The target was a bacterial type II toxin-antitoxin system RelE/ParE family toxin.

Target sequence: MPKLEFTNAALRDYKKLASAMIDRINRSIDGLETNPLPPGHRKFTAEETLYRVRVGDYRIIYDYHDGSDTLTVTRIRHRREVYR

Starting nanobody, numbered sequentially along the chain: QVQLVESGGGLVQAGGSLRLSCAASGSFSRFALVGWYRQAPGKQRDFLAVISSSGNTVYADSVKGRFTISRDNAKNTAYLQMNSLKVEDTAVYYCAAMRRGSSPGTYWGQGTQVTVSS

Predicted starting complex, target first:
Amino acid sequence: MPKLEFTNAALRDYKKLASAMIDRINRSIDGLETNPLPPGHRKFTAEETLYRVRVGDYRIIYDYHDGSDTLTVTRIRHRREVYR
Amino acid sequence: QVQLVESGGGLVQAGGSLRLSCAASGSFSRFALVGWYRQAPGKQRDFLAVISSSGNTVYADSVKGRFTISRDNAKNTAYLQMNSLKVEDTAVYYCAAMRRGSSPGTYWGQGTQVTVSS
């Protein structure tokens, strides 16, 4: 079970989260510790180590390498911001 | 079952300081994130600060430079040092923690009242 880490950018994204979404987003992030590649995950980049999952109008972007002891949440972004 | 208990709230004059504590009961598992929020009457709960298990911190702009979040991982306790308090800081203050391991989830304290008088 990989150790859960957060980048500074992901921590900054928390201050923008709608208060109603905090519990749902945290529950989804916690689920990644037990299943890093859940149903509905998608590759975020051409490289296989950066992934995303959707929670309502938000996307959780994370870095996970197979066999790694670490899963790193890099961003938690509203879907309107993700194309950047 | 994990519970969070805030302490350190109270009445303080503007310009004063308070230090809030947030202690976990139950399991000794490490917090992945610990944060502080506040809610004034009739308003939504506002983000104030968050600290990760690695010690990285982020603050809301309204409190940056006045408030400092810290954590003592050995005691599973987080703190919010509040300096230069203003009347608009009056609210109920909540800690929240994202706990991992055998009892995962987001845990919220019951809140502690902070009242800043002019």

Every structure and binding effect described here was computed, not measured.

## Step 1: CDR2

When V50->D, S52->Y and V58->H entered the starting binder, the first baseline, predicted affinity fell sharply. Both valines had rested against target L11, which S52 grazed, and V58 also reached target R12 and K15. The variant could not be placed reliably, but a charge beside that leucine was plausibly costly.

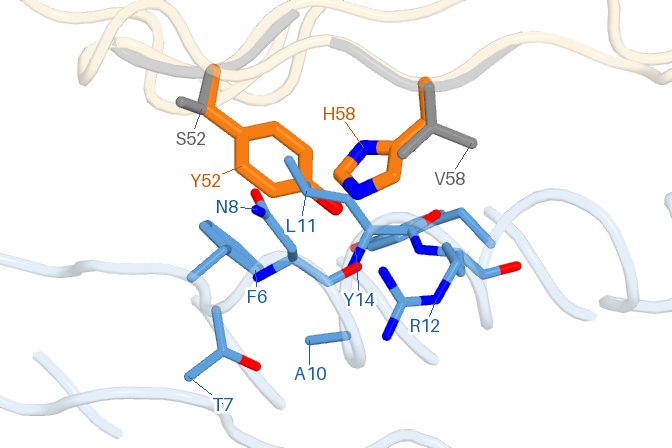
V58->H and S52->Y, laid onto the baseline pose near target L11 and R12, with old side chains gray, new ones orange and target residues blue. In every panel, a dashed line is a polar contact in that particular model; the text goes by what most predictions agree on, which may be fewer bonds.

## Step 2: CDR1 and CDR2

Once A32->V, V50->A and S52->D were made, the modelled interaction was severely undermined, leaving no dependable pose. A32 had brushed target L4 and F6. Shortening V50 and charging position 52 may have left target L11 without a suitable nonpolar partner.

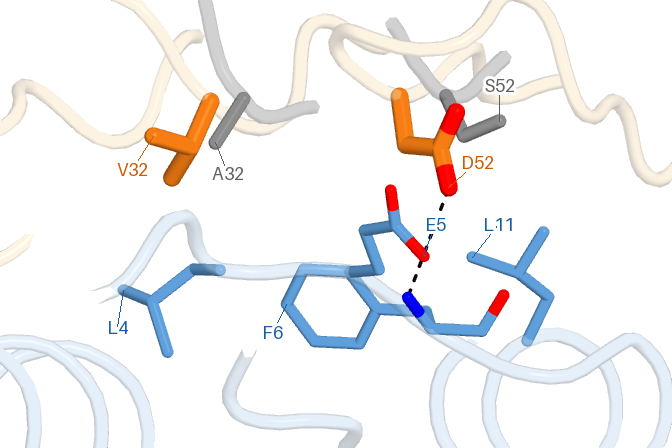
A32->V and S52->D beside target L4, F6 and L11.

## Step 3: Positions 33, 50 and 59

For L33->F, V50->T and Y59->V, the prediction was much weaker binding, with an uncertain pose. L33 in CDR1 had nestled against target F6 and Y14, while the Y59 backbone hydrogen-bonded to target K15. Threonine matches valine's shape but adds a hydroxyl, perhaps unwelcome beside target L11.

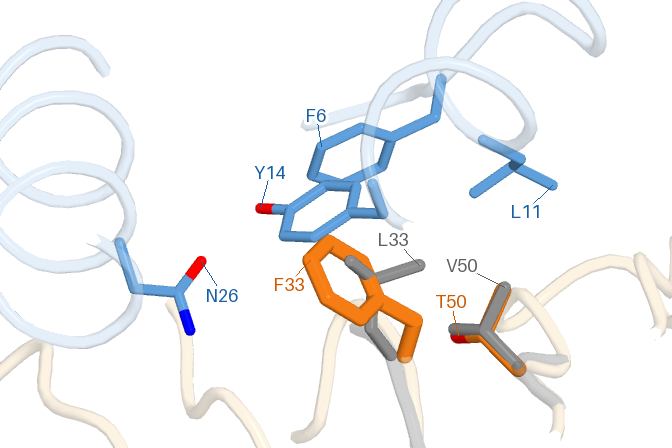
L33->F and V50->T, laid onto the baseline pose near target F6, L11 and Y14.

## Step 4: CDR2 and CDR3

The variant with S53->K and M98->Y was predicted to associate about as readily as the baseline. Tyrosine kept methionine's contacts with target N26, I29 and D30, added L4 and F6, and hydrogen-bonded to the D30 backbone. K53 found no lasting partner, however, and binder S54 lost its hydrogen bond to target E5, possibly cancelling the gains.

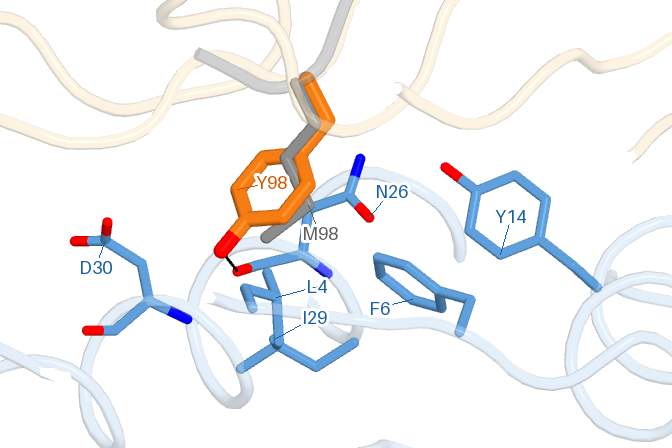
M98->Y among target L4, F6, N26, I29 and D30.

## Step 5: Positions 33 and 58

For L33->I and V58->W, computed binding was far lower, and no reliable pose emerged. Tryptophan may have been too large for valine's place against target L11, R12 and K15, although isoleucine's different branching beside target F6 and Y14 could also have mattered.

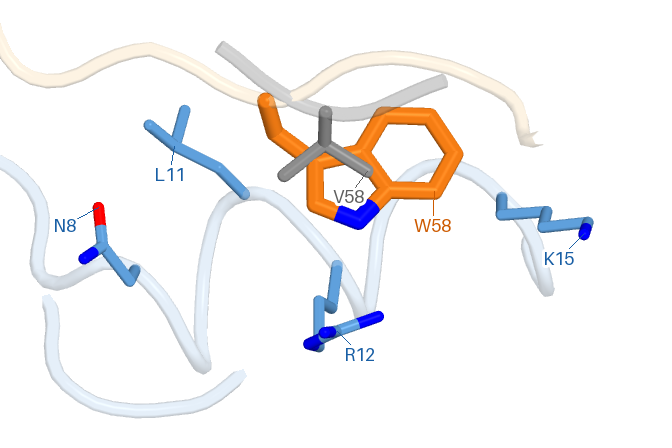
V58->W near target L11, R12 and K15.

## Step 6: CDR2

When S52->H, S53->N and N56->R were introduced, predicted affinity held. H52 leaned against target F6 and L11, while N53 made no stable contact. Where N56 had only skimmed the target, arginine hydrogen-bonded to N8 and the F6 backbone and lay against L11. Losses, including the binder's V50 contact with target L11 and S54 bond to target E5, may have offset this. The baseline stayed.

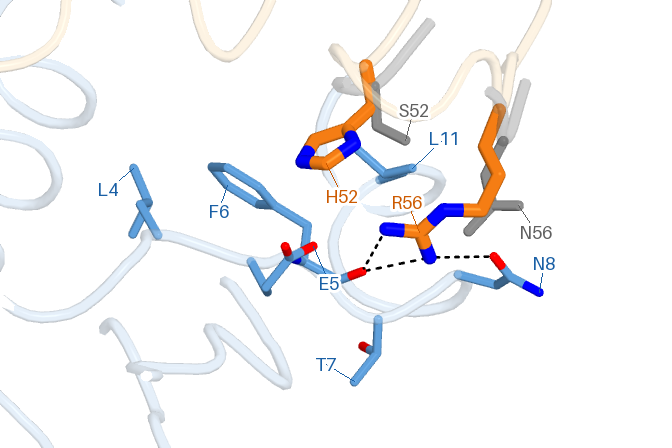
N56->R and S52->H beside target F6, N8 and L11.

## Step 7: Positions 58, 98 and 104

Once V58->D, M98->R and P104->N were made, the predicted interaction was greatly weakened and the pose became unclear. P104 in CDR3 had rested on target D30. The other two replacements put charges where nonpolar side chains had covered target L11 and I29, and burying a charge is usually expensive.

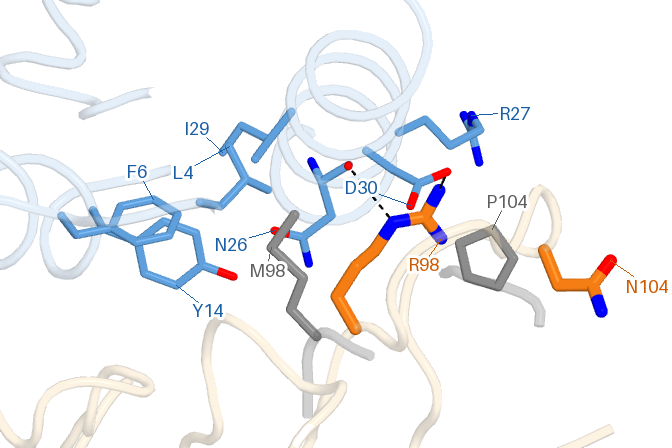
M98->R and P104->N near target N26, I29 and D30.

## Step 8: Positions 56 and 58

The prediction for N56->Y with V58->I was reduced binding. Isoleucine retained valine's contacts with target L11, R12 and K15, and tyrosine settled against target N8. The contacts did not explain the decline.

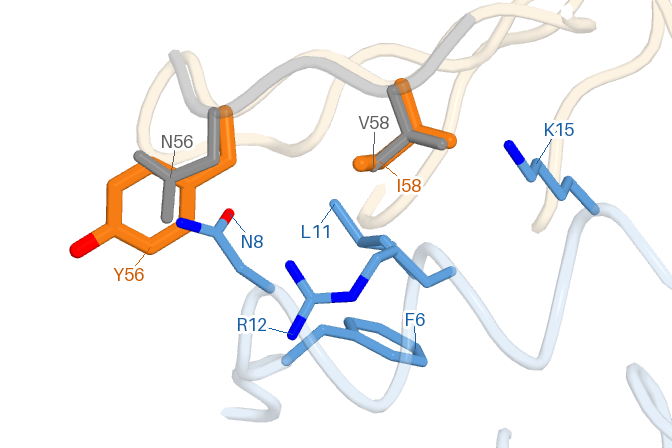
V58->I and N56->Y beside target N8, L11, R12 and K15.

## Step 9: CDR1 and CDR3

With L33->F, P104->R and T106->L, the binder was predicted to associate far less readily than the baseline, and its placement was unresolved. Leucine could not supply the T106 side-chain hydrogen bond to target N26, and phenylalanine may have crowded the target's F6 and Y14 rings.

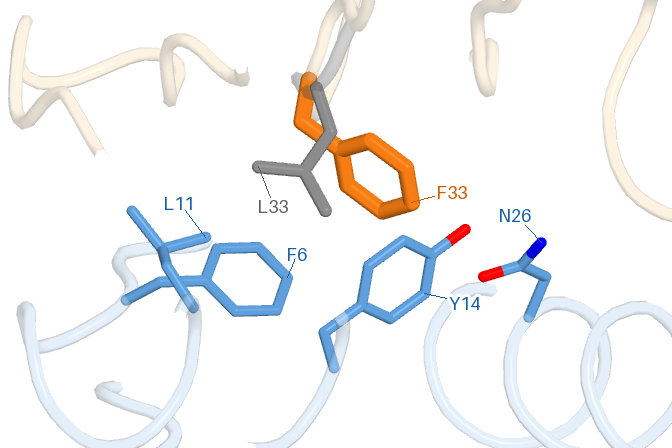
L33->F near target F6 and Y14.

## Step 10: Positions 32, 33 and 59

For A32->M, L33->Y and Y59->L, modelled binding was much lower, without a trustworthy pose. Both CDR1 replacements added bulk facing target L4, F6 and Y14, where room may have been limited.

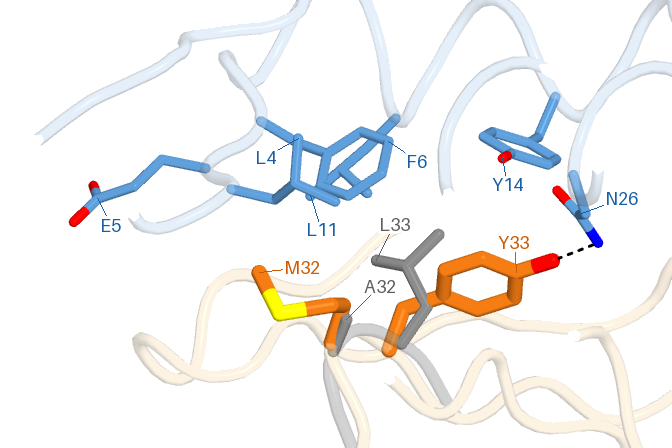
L33->Y and A32->M near target L4, F6 and Y14.

## Step 11: Positions 59 and 106

When Y59->L and T106->L were combined, predicted affinity fell, and the pose was again doubtful. Losing the threonine hydroxyl beside target N26 offered one explanation. Y59 had bonded to target K15 through its backbone, so any effect there was probably indirect.

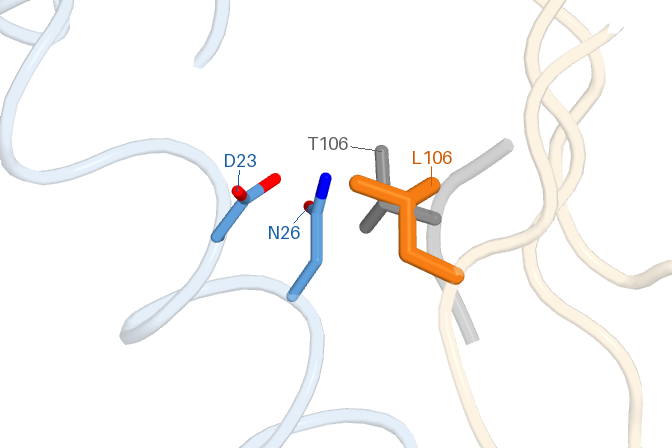
T106->L near target D23 and N26.

## Step 12: Positions 33, 104 and 106

Once L33->E, P104->A and T106->K were made, the computed interaction was badly undermined, with no settled pose. Glutamate brought a charge to target F6 and Y14, which likely preferred a nonpolar neighbor. The other replacements altered the contacts with target D30 and N26, so the cause was not isolated.

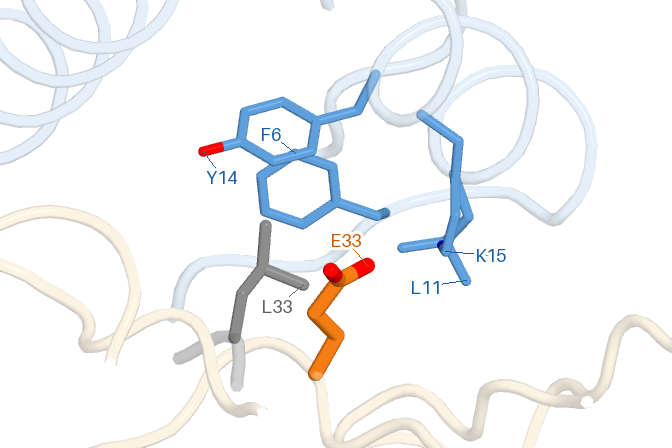
L33->E near target F6 and Y14.

## Step 13: CDR3

The prediction for G101->H and G105->E was enhanced binding, and this variant became the baseline. G101 had only grazed target E33, and G105 had lacked a consistent partner. H101 met target M1 and E33 and made a backbone hydrogen bond to D30. E105 lay against target N26, R27 and D30. The added contact apparently outweighed any repulsion between E105 and D30.

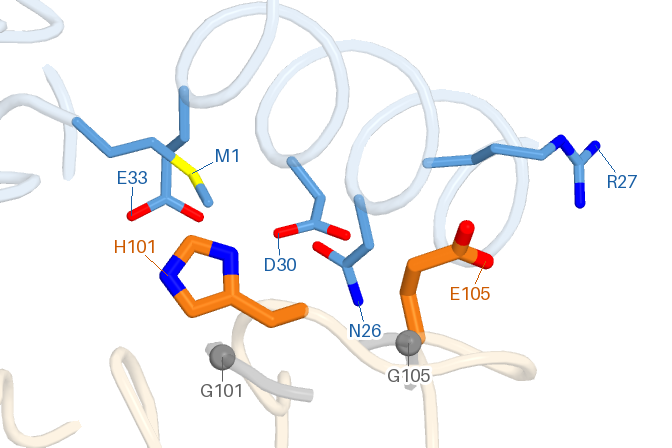
G105->E and G101->H beside target M1, N26, R27, D30 and E33.

## Step 14: CDR3

The variant with R99->G, H101->S and E105->G was predicted to associate more readily still, and became the baseline. S101 kept the contacts with target M1 and E33, its backbone now bonding to E33. Restoring G105 removed the negative charge near target D30 and gave a backbone hydrogen bond to it, which plausibly helped. G99, like the arginine, touched the target only lightly. Elsewhere, binder A32 gained contact with target L4, while N56 lost its hold on target F6 and N8.

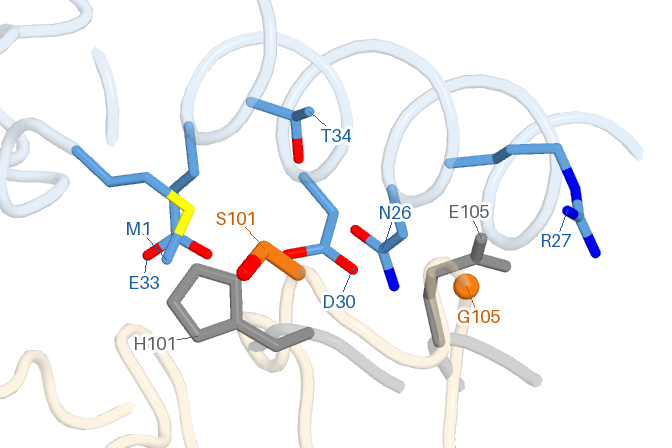
H101->S and E105->G near target M1, D30 and E33.

## Step 15: CDR2 and CDR3

For S54->A, N56->Q and P104->Y, predicted binding was higher, and all three were carried forward. A54 gave up the hydrogen bond to target E5. Glutamine, one carbon longer than asparagine, bonded to target N8 and the F6 backbone and rested against L11. Y104 exchanged proline's contact with target D30 for a backbone hydrogen bond, which proline, lacking an amide hydrogen, cannot donate. The binder's S103 backbone also bonded to D30, while the G105 bond was lost. No single replacement could be credited.

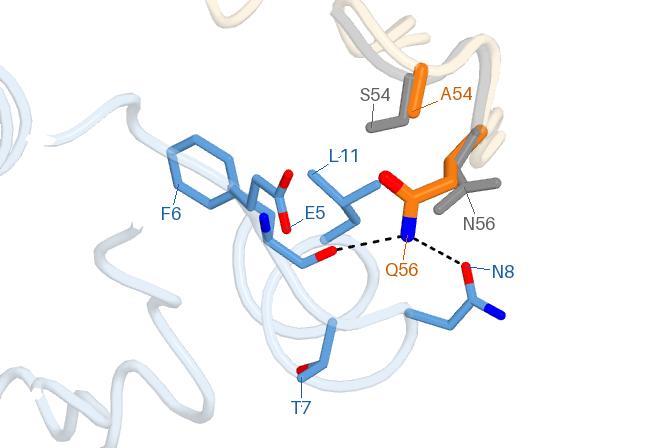
N56->Q and S54->A beside target E5, F6, N8 and L11.

## Step 16: CDR1 and CDR3

When L33->I, R100->Y and G105->S were introduced, predicted affinity fell. I33 kept leucine's contacts with target F6, L11 and Y14, and S105 only brushed target D30. Y100 lost arginine's backbone hydrogen bond to D30, a possible cause, even though binder Y104 gained contacts with target G31 and T34.

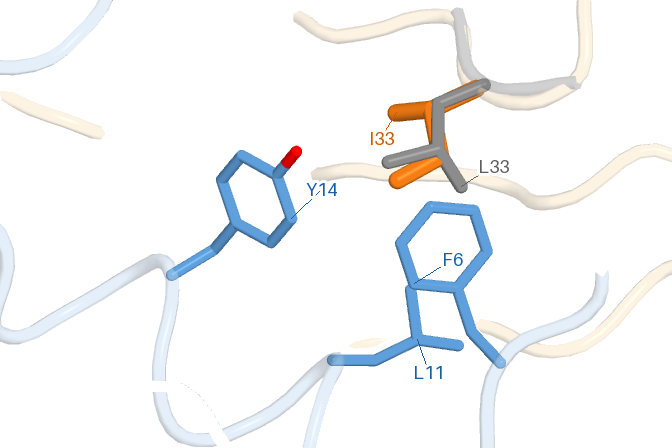
L33->I beside target F6, L11 and Y14.

## The final design

The best design came from step 15 and carried S54->A, N56->Q, R99->G, G101->S and P104->Y. Its predicted binding was far better than the starting binder's, and its interface was modelled with confidence.

Final sequence: QVQLVESGGGLVQAGGSLRLSCAASGSFSRFALVGWYRQAPGKQRDFLAVISSAGQTVYADSVKGRFTISRDNAKNTAYLQMNSLKVEDTAVYYCAAMGRSSSYGTYWGQGTQVTVSS

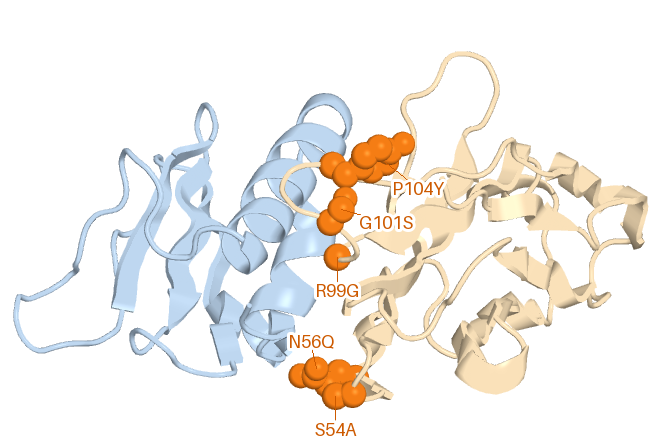
The final complex, with the target pale blue, the binder pale orange and side chains differing from the start as orange spheres.

The predictions favored modestly sized nonpolar side chains over the target's F6, L11 and Y14, supplied by binder L33, V50 and V58. Every variant altering these three fared worse, though always alongside other replacements. Binder M98 covered target I29, and a variant with tyrosine there held level. From the framework, Y37 met target I22, F47 met Y14 and K15, and D61 formed a salt bridge with K15.

Around this core, the predictions favored hydrogen bonding. A long polar side chain at binder position 56 reached target N8 and the F6 backbone. The CDR3 backbone at 100, 101, 103 and 104 converged on target D30, and T106 bonded to target D23 and N26. The results argued against adding charge or bulk at 33, 50 and 58, and against replacing Y59 or T106.